The target is a tail assembly chaperone from Staphylococcus.

Target sequence: MEIKFNGKEYELSFGFKFMNDIDKKLGMEMNQLTMGQGISMLVPNLQEANPVAIGHTILAATSHHKKAPKTDEEISEVLDQVAEEQGYESFAEDVLKELGKRSMTQSLVPKEYRQAKKAAEKK

Starting minibinder: SEEELRRIARRRLREFLSQPEVRRLIRAMKRYASEQGKKPTLKELMGTVILALQAFFERQKMSEPARKIFRKLLEEELREILRQ

Predicted structure:
């Protein structure tokens, strides 16, 4: 999945760097976290489509790109675009589904997100 | 005075916890933990609301001494919620 910023598309990465950045962000406020605890705290925020949480997700998921959005103003521009093109609920659901595909994070999301390809066959 | 700061922090805490967004986040974490067959820990509840808390502190322009008292009171309140 991707976001657009300054006329370029940036693929979101939900690997080790993403998890580490989220753990560090929440650990700065929570007095130290173990690996994956930040993701567990992020999941309810994504289920509620919290724009602040979506912004931090984008920041962490694009942090491996030099020219990706970094400032509050830049993230706000990306959030406006996400809201207009997809909506926060749909975007947050896609994030949860991506976390459900990865061995490292699949146990941290509800089961409904872990096997998205199987669930898509039924209404 | 310290008593004044404590009074301010208690008022702000009631305002924070009354926000629909914050109430929804607490319920969402309880549901998340329940789906795993458990109750949430204090750390999980605090972590779930921490981003909303940071935004609240900035919006209310709370002083650092008031923020310290508020965090302590919030922790006590979340412990009480866990007992229910």
């Amino acid at each position: 999945m991707e976001i657009k910023f300054n006329g370029k598309e940036y693929e979101l990465s939900f690997g080790f760097k993403f998890m580490n950045d989220i753990d560090k962000k929440l650990g700065m406020e929570m007095n130290q976290l173990t690996m994956g605890q930040g993701i567990s705290m992020l999941v309810p925020n994504l289920q509620e489509a919290n724009p602040v949480a979506i912004g931090h997700t984008i920041l962490a998921a694009t942090s491996h790109h030099k020219k990706a959005p970094k400032t509050d103003e830049e993230i706000s521009e990306v959030l406006d675009q996400v809201a207009e093109e997809q909506g926060y609920e749909s975007f947050a659901e896609d994030v949860l589904k991506e976390l459900g595909k990865r061995s490292m994070t699949q146990s941290l999301v509800p089961k409904e997100y872990r096997q998205a390809k199987k669930a898509a066959e039924k209404k | 005075s310290e008593e004044e700061l404590r009074r301010i922090a208690r008022r702000r805490l009631r305002e924070f916890l009354s926000q629909p967004e914050v109430r929804r986040l607490i319920r969402a974490m309880k549901r998340y933990a329940s789906e795993q067959g458990k109750k949430p820990t204090l750390k999980e509840l605090m972590g779930t609301v921490i981003l909303a808390l940071q935004a609240f502190f900035e919006r209310q322009k709370m002083s650092e001494p008031a923020r310290k008292i508020f965090r302590k009171l919030l922790e006590e309140e979340l412990r009480e919620i866990l007992r229910q």

All structures and outcomes here are computed predictions, untested by experiment.

Problem: The reference is the best design so far, initially the starting binder. Its L51, on helix 3, packs against target L26, A53 and H56. Is L51F bad news for predicted binding?

Solution: Yes, predicted binding weakens. F51 keeps those partners and adds target N45 and V52, so the ring may touch more while fitting less well.

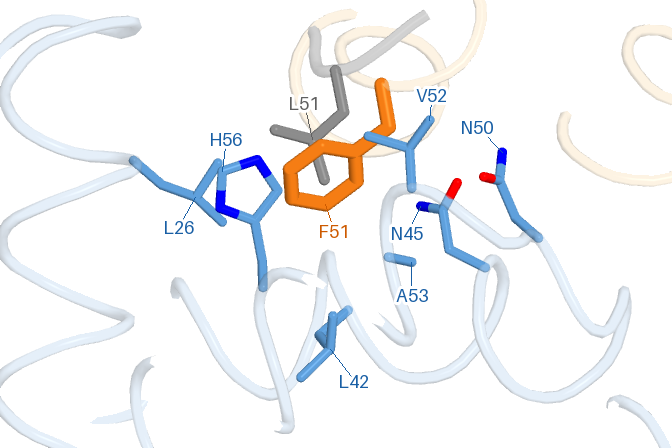
L51F near target L26, A53 and H56, with the old side chain gray, the new one orange and target residues blue. Only one of the repeated predictions is pictured each time, with dashes for its possible hydrogen bonds; the description keeps to bonds found in a majority of the models.

Problem: On helix 2, binder Y32 packs against target S40, V43, P44, L108 and P110 and hydrogen-bonds to S40 and the L108 backbone. Binder E35 lies near the like-charged target E112. Would Y32Q+E35F be a predicted gain or loss?

Solution: A large loss, with no reliable binding arrangement. Removing the well-connected tyrosine is the likelier cause, though the changes are not separated.

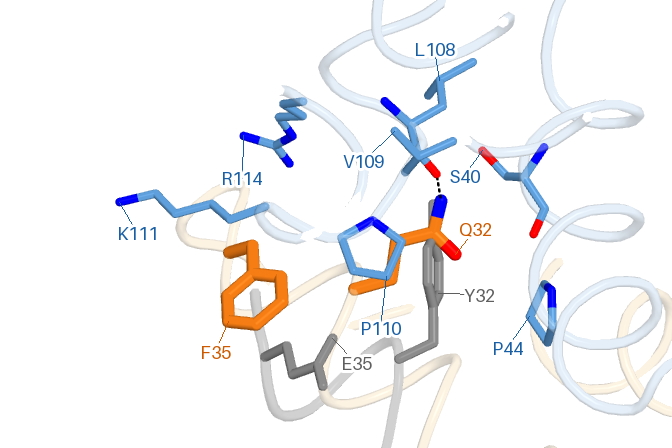
Y32Q+E35F near target S40, P44, L108 and P110.

Problem: Binder K43, on helix 3, lies against target M30 and L33 and hydrogen-bonds to the Q32 backbone. Following K43N, how does modelled binding compare with the reference?

Solution: It is worse. N43 only grazes target Q32 and M41, probably being too short to replace lysine's packing and hydrogen bond. Binder E35 also leaves the vicinity of target E112.

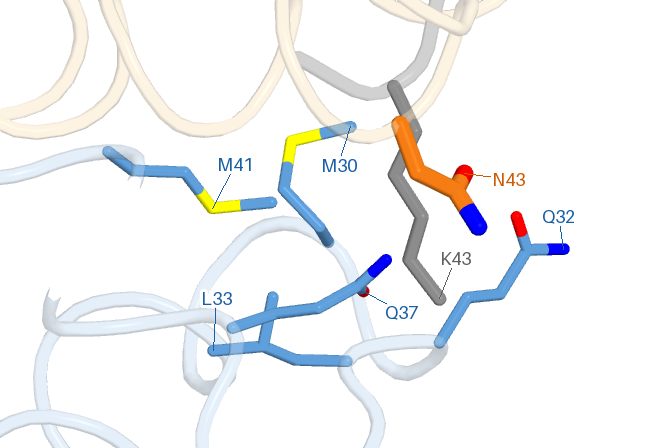
K43N near target M30, Q32, L33 and M41.

Problem: Binder R24, on helix 2, packs and forms a salt bridge with target E48, while binder K43 holds target M30, Q32 and L33. Explain whether R24Y+K43Q gains or loses predicted affinity.

Solution: It loses predicted affinity. Y24 merely brushes target E48, and Q43 brushes Q37, S40 and M41. The binder shifts, gaining helix 3 contacts with target M41 and N45 but losing helix 2 packing on P44, N45 and E48. Either lost anchor could be responsible.

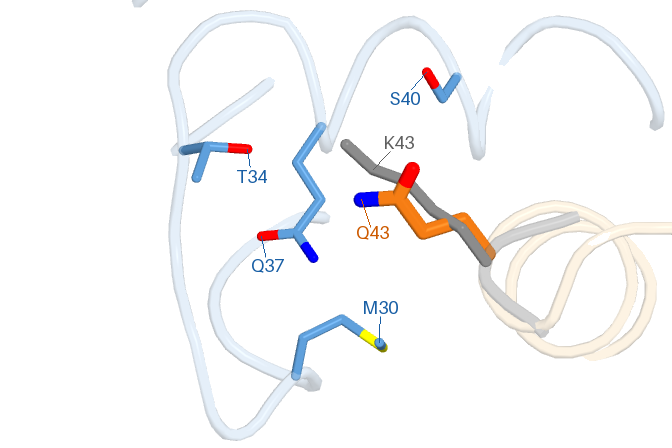
K43Q near target M30, Q37 and S40, with the old binder laid onto the new pose.

Problem: Binder L25, on helix 2, rests against target N45 and E48. Is L25S worth pursuing for binding?

Solution: No, predicted binding is far worse, and the binder finds no convincing position. Small, polar serine probably leaves a gap that leucine fills.

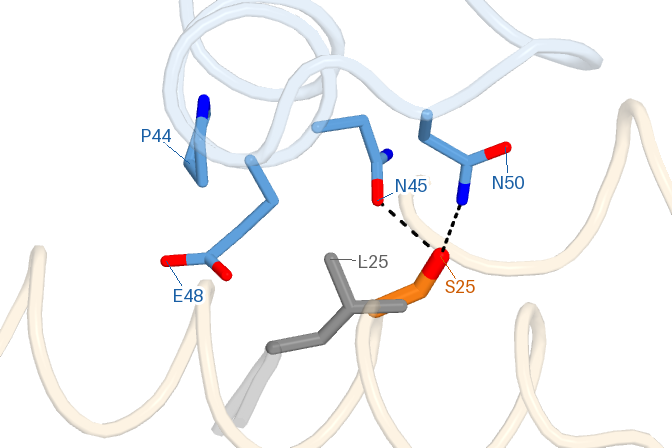
L25S near target N45 and E48.

Problem: Binder A28, on helix 2, packs against target P44 and E48, and binder Y32 spans the patch from target S40 to P110. What consequence does A28V+Y32W have for modelled binding?

Solution: It becomes much weaker, with no dependable placement. Both side chains grow, so either may crowd a close fit.

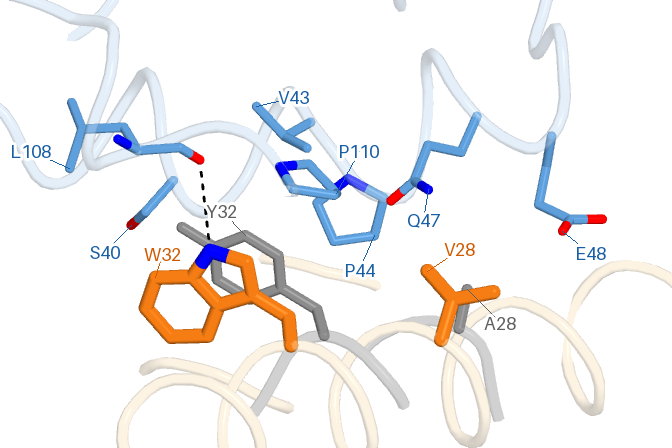
A28V+Y32W near target P44, E48, L108 and P110.

Problem: Binder Q36, on helix 2, grazes target S107, and binder Q54, on helix 3, packs against target E29. Is Q36H+Q54N bad news for predicted binding?

Solution: Yes, predicted binding worsens. H36 hydrogen-bonds to the target S107 backbone and N54 to target E29, so the new contacts do not readily explain the loss.

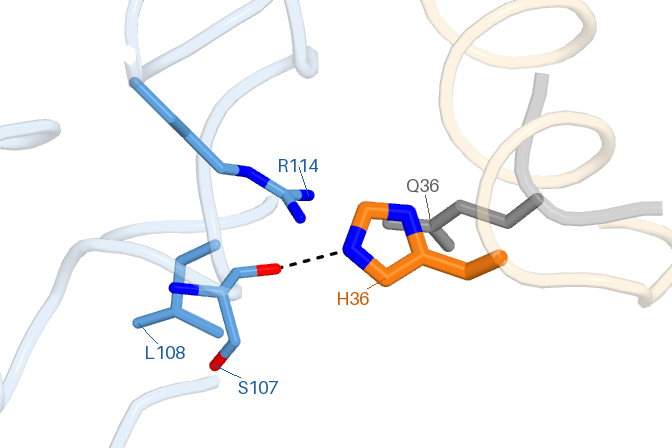
Q36H near target S107, L108 and R114.

Problem: On helix 2, binder E21 hydrogen-bonds to target N50, and binder R31 forms a salt bridge with target E48. Would E21K+R31N be a predicted gain or loss?

Solution: A loss. Neither new residue keeps a stable target contact. Lysine cannot accept a hydrogen bond as glutamate does, and asparagine lacks arginine's charge, so both may contribute.

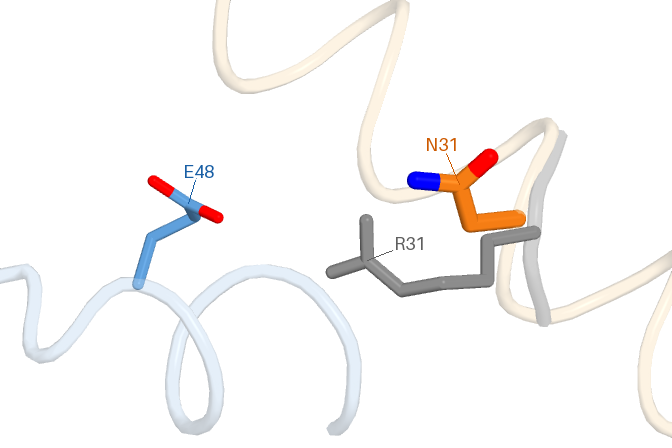
R31N near target E48.

Problem: Binder K43 contacts target M30, L33 and the Q32 backbone. Following K43Y, how does modelled binding compare with the reference?

Solution: It is far worse, and the complex cannot be modelled with confidence. A rigid ring probably cannot follow the path of the slender, flexible lysine.

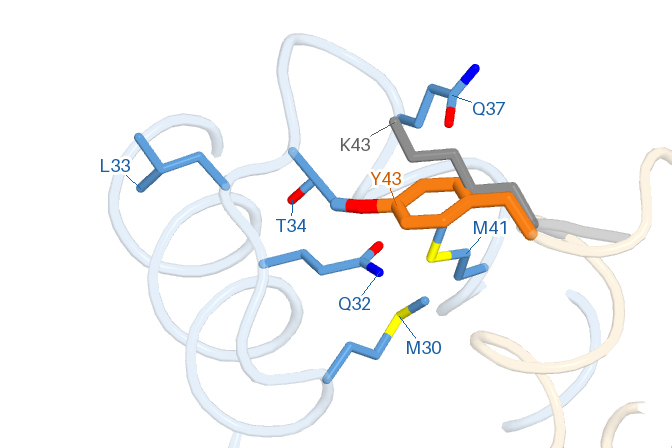
K43Y near target M30, Q32 and L33.

Problem: Explain whether K43I, replacing the same binder lysine beside target M30, Q32 and L33, gains or loses predicted affinity.

Solution: It loses predicted affinity. I43 packs only on target M30 and cannot make the side-chain hydrogen bond. Binder A28 and R31 also lose target E48, and binder Y32 loses target P44. Hydrophobic packing alone seems insufficient here.

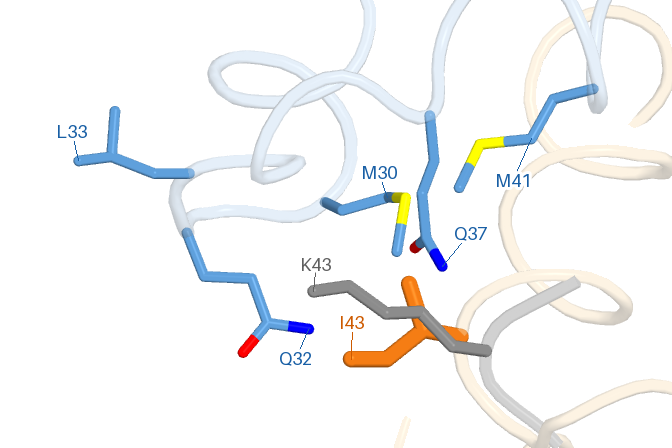
K43I near target M30, Q32 and L33.

Problem: Binder E35 sits close to target E112, another negative charge. Is E35N worth pursuing for binding?

Solution: Not for binding, which is predicted to stay about the same, so the reference stands. N35 makes no lasting target contact, and the removed repulsion apparently matters little.

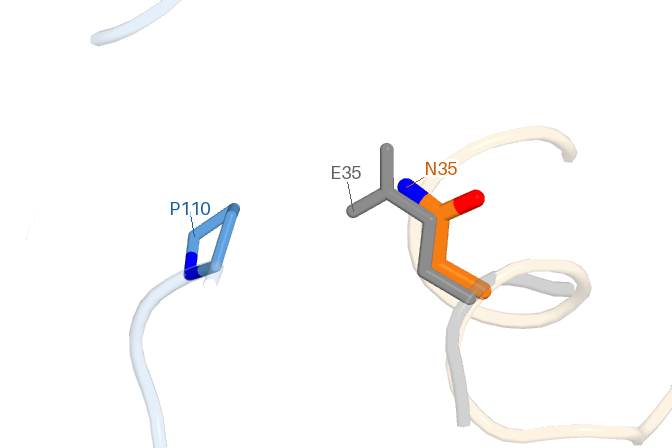
E35N near target P110.

Problem: Binder R24 pairs with target E48, and binder L51 packs against target L26, A53 and H56. What consequence does R24K+L51I have for modelled binding?

Solution: It becomes weaker, and the binder's placement is uncertain. Charge and hydrophobicity are preserved, which suggests that shape matters at one or both positions.

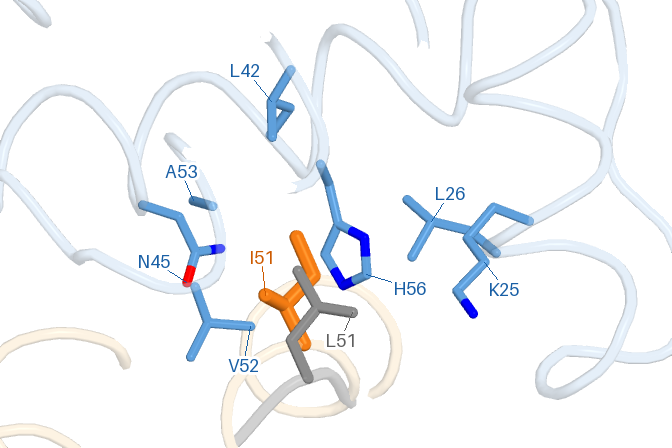
L51I near target L26, A53 and H56.

Problem: On helix 3, binder M46 lies against target M30, and binder L51 against target L26, A53 and H56. Is M46I+L51R bad news for predicted binding?

Solution: Yes, very bad news, and no trustworthy pose emerges. Arginine would bring charge into a largely nonpolar site, although the branched isoleucine may also hurt.

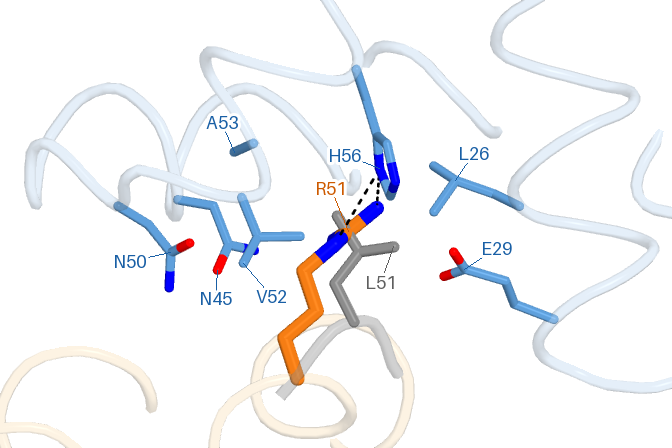
L51R near target L26, E29, A53 and H56.

Problem: Binder T48, on helix 3, packs on target P44 and hydrogen-bonds through its backbone to target N45. Binder R71, on helix 4, only brushes target E29. Would T48S+R71S be a predicted gain or loss?

Solution: A large loss, with no reliable arrangement. Losing threonine's methyl group or arginine's charge could each be the cause.

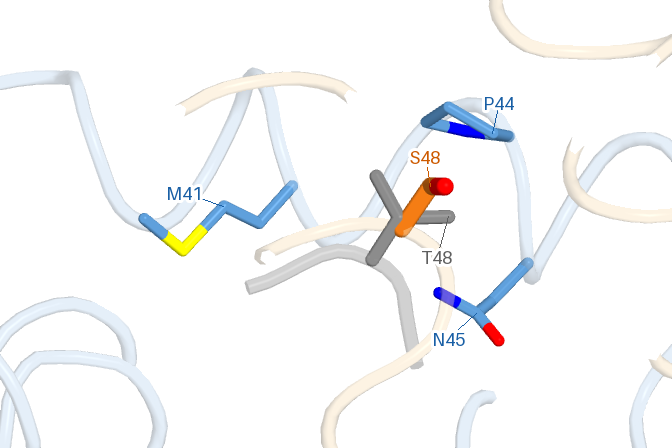
T48S near target M41, P44 and N45.

Problem: Binder R71 makes only glancing contact with target E29. Following R71Q alone, how does modelled binding compare with the reference?

Solution: It is far worse, with no convincing placement. So light a contact hardly explains this, but attraction to target E29 may matter. A change at 71 could thus also account for the previous loss.

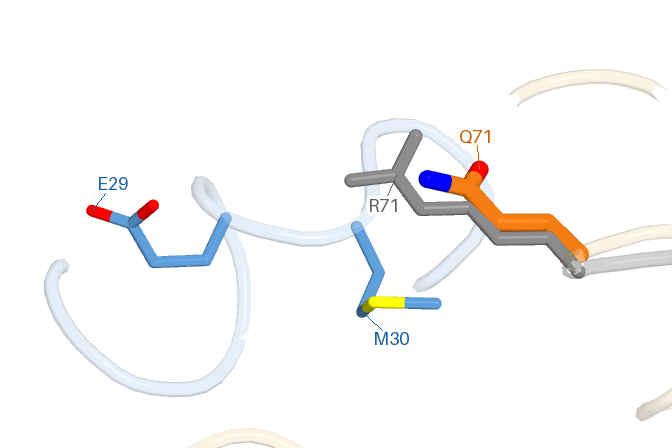
R71Q near target E29 and M30.

Problem: Binder A52, on helix 3, has no consistent target contact. Explain whether A52N gains or loses predicted affinity.

Solution: It gains a great deal of predicted affinity and becomes the reference. N52 hydrogen-bonds to target N50, probably because its amide reaches a polar partner that alanine cannot use. The gain comes despite binder Y32 losing target P110 and binder T48 losing target P44. Binder E35 also no longer sits near target E112.

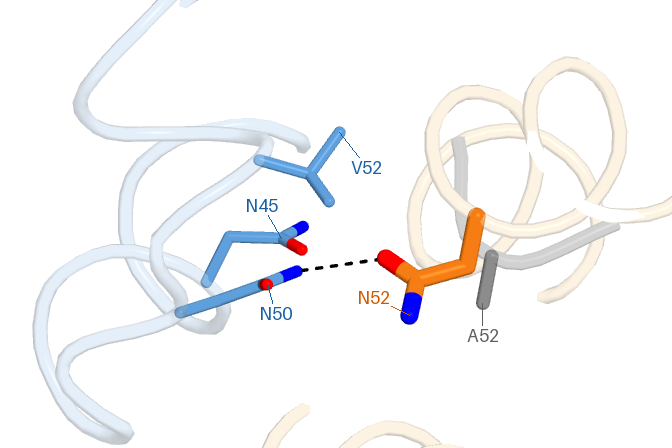
A52N near target N45, N50 and V52.

Problem: In the reference, binder A28 packs against target P44 and E48, and binder E35 grazes target P110. Is A28R+E35D worth pursuing for binding?

Solution: No, predicted binding is far worse. R28 packs on target P44, Q47 and E48 and forms a salt bridge with E48, while D35 has no stable contact. Some packing is gained elsewhere, but binder R31 loses its E48 bridge, and binder Y32 and L51 lose target P44 and K25, respectively. The bulky arginine may displace its neighbours, though D35 cannot be ruled out.

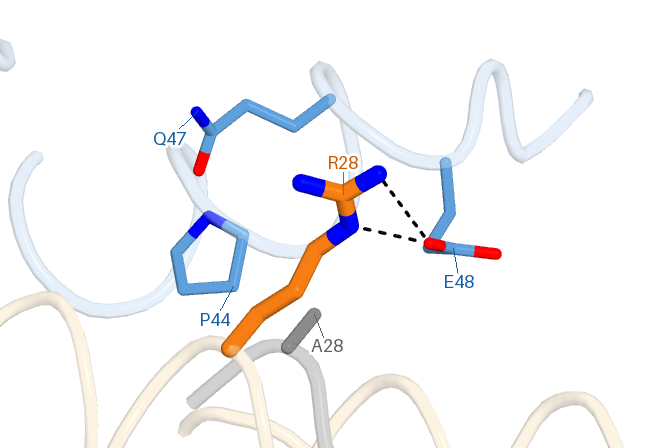
A28R near target P44, Q47 and E48.

Problem: Binder L51 now packs against target K25, L26, A53 and H56. What consequence does L51Q have for modelled binding?

Solution: It becomes much weaker, with no dependable pose. A polar amide probably suits this site poorly. Together with L51F, this suggests a need for both leucine's hydrophobicity and its shape.

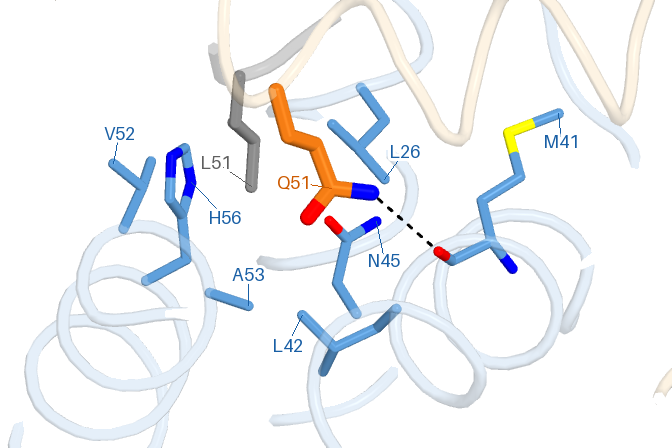
L51Q near target L26, A53 and H56.

Problem: Binder E35 grazes target P110, and binder E44, on helix 3, grazes target M41. Is E35Q+E44G bad news for predicted binding?

Solution: No, it is good news: predicted binding improves, and this variant becomes the reference. Q35 hydrogen-bonds to target Q47 and packs on P110, while G44 still just brushes target M41. Binder Y32 regains target P110 and binder Q36 bonds to the target S107 backbone, although binder M29 loses target P44 and binder I50 loses target M30. Glutamine may reach where the shorter N35 and D35 do not, but the credit cannot be divided between the two changes.

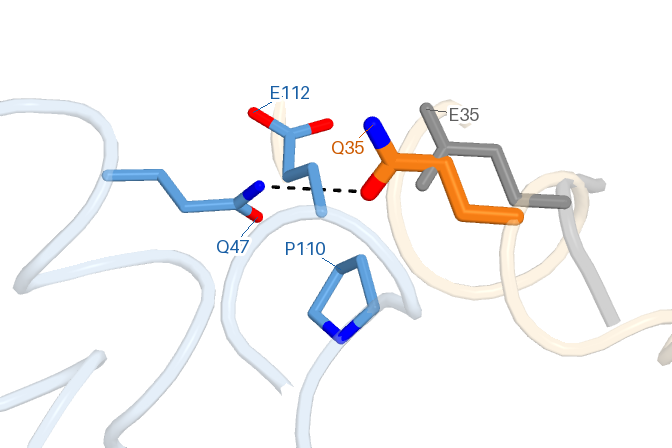
E35Q near target Q47, P110 and E112.

The best design overall is E35Q+E44G+A52N, with a confidently modelled interface and predicted binding far better than at the start.

Final sequence: SEEELRRIARRRLREFLSQPEVRRLIRAMKRYASQQGKKPTLKGLMGTVILNLQAFFERQKMSEPARKIFRKLLEEELREILRQ

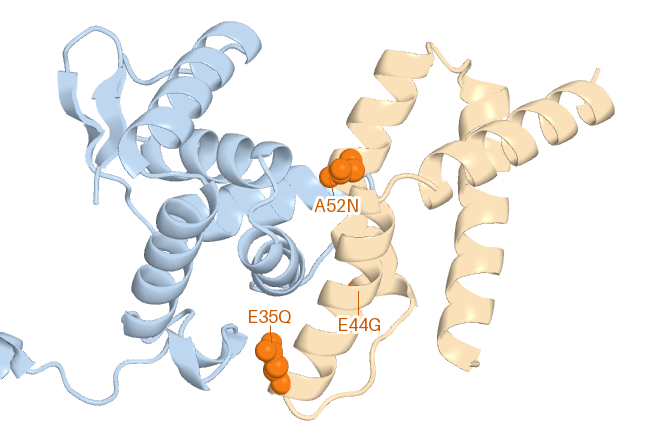
The final complex, with the target pale blue, the binder pale orange and the changed side chains as orange spheres.

Against this target, the predictions favor an interface carried by binder helices 2 and 3. On helix 2, they favor arginines at 24 and 31 to pair with target E48, leucine at 25 against target N45 and E48, a small residue at 28, and tyrosine at 32 across target P44, L108 and P110. Most of these were changed only in pairs, so their individual importance is less certain.

On helix 3, they favor lysine at 43 to reach target M30 and the Q32 backbone, and leucine at 51 against target L26, A53 and H56. Asparagine at 52, bonding to target N50, gives the clearest predicted gain. Glutamine at 35 facing target Q47 is favored together with glycine at 44. On helix 4, arginine is favored at 71, where it forms a salt bridge with target E29 in the final design.

The predictions disfavor bulkier or polar residues at 51, serine at 25, every replacement tried at 43, and loss of the charge at 71. They also warn against added contacts that cost established ones.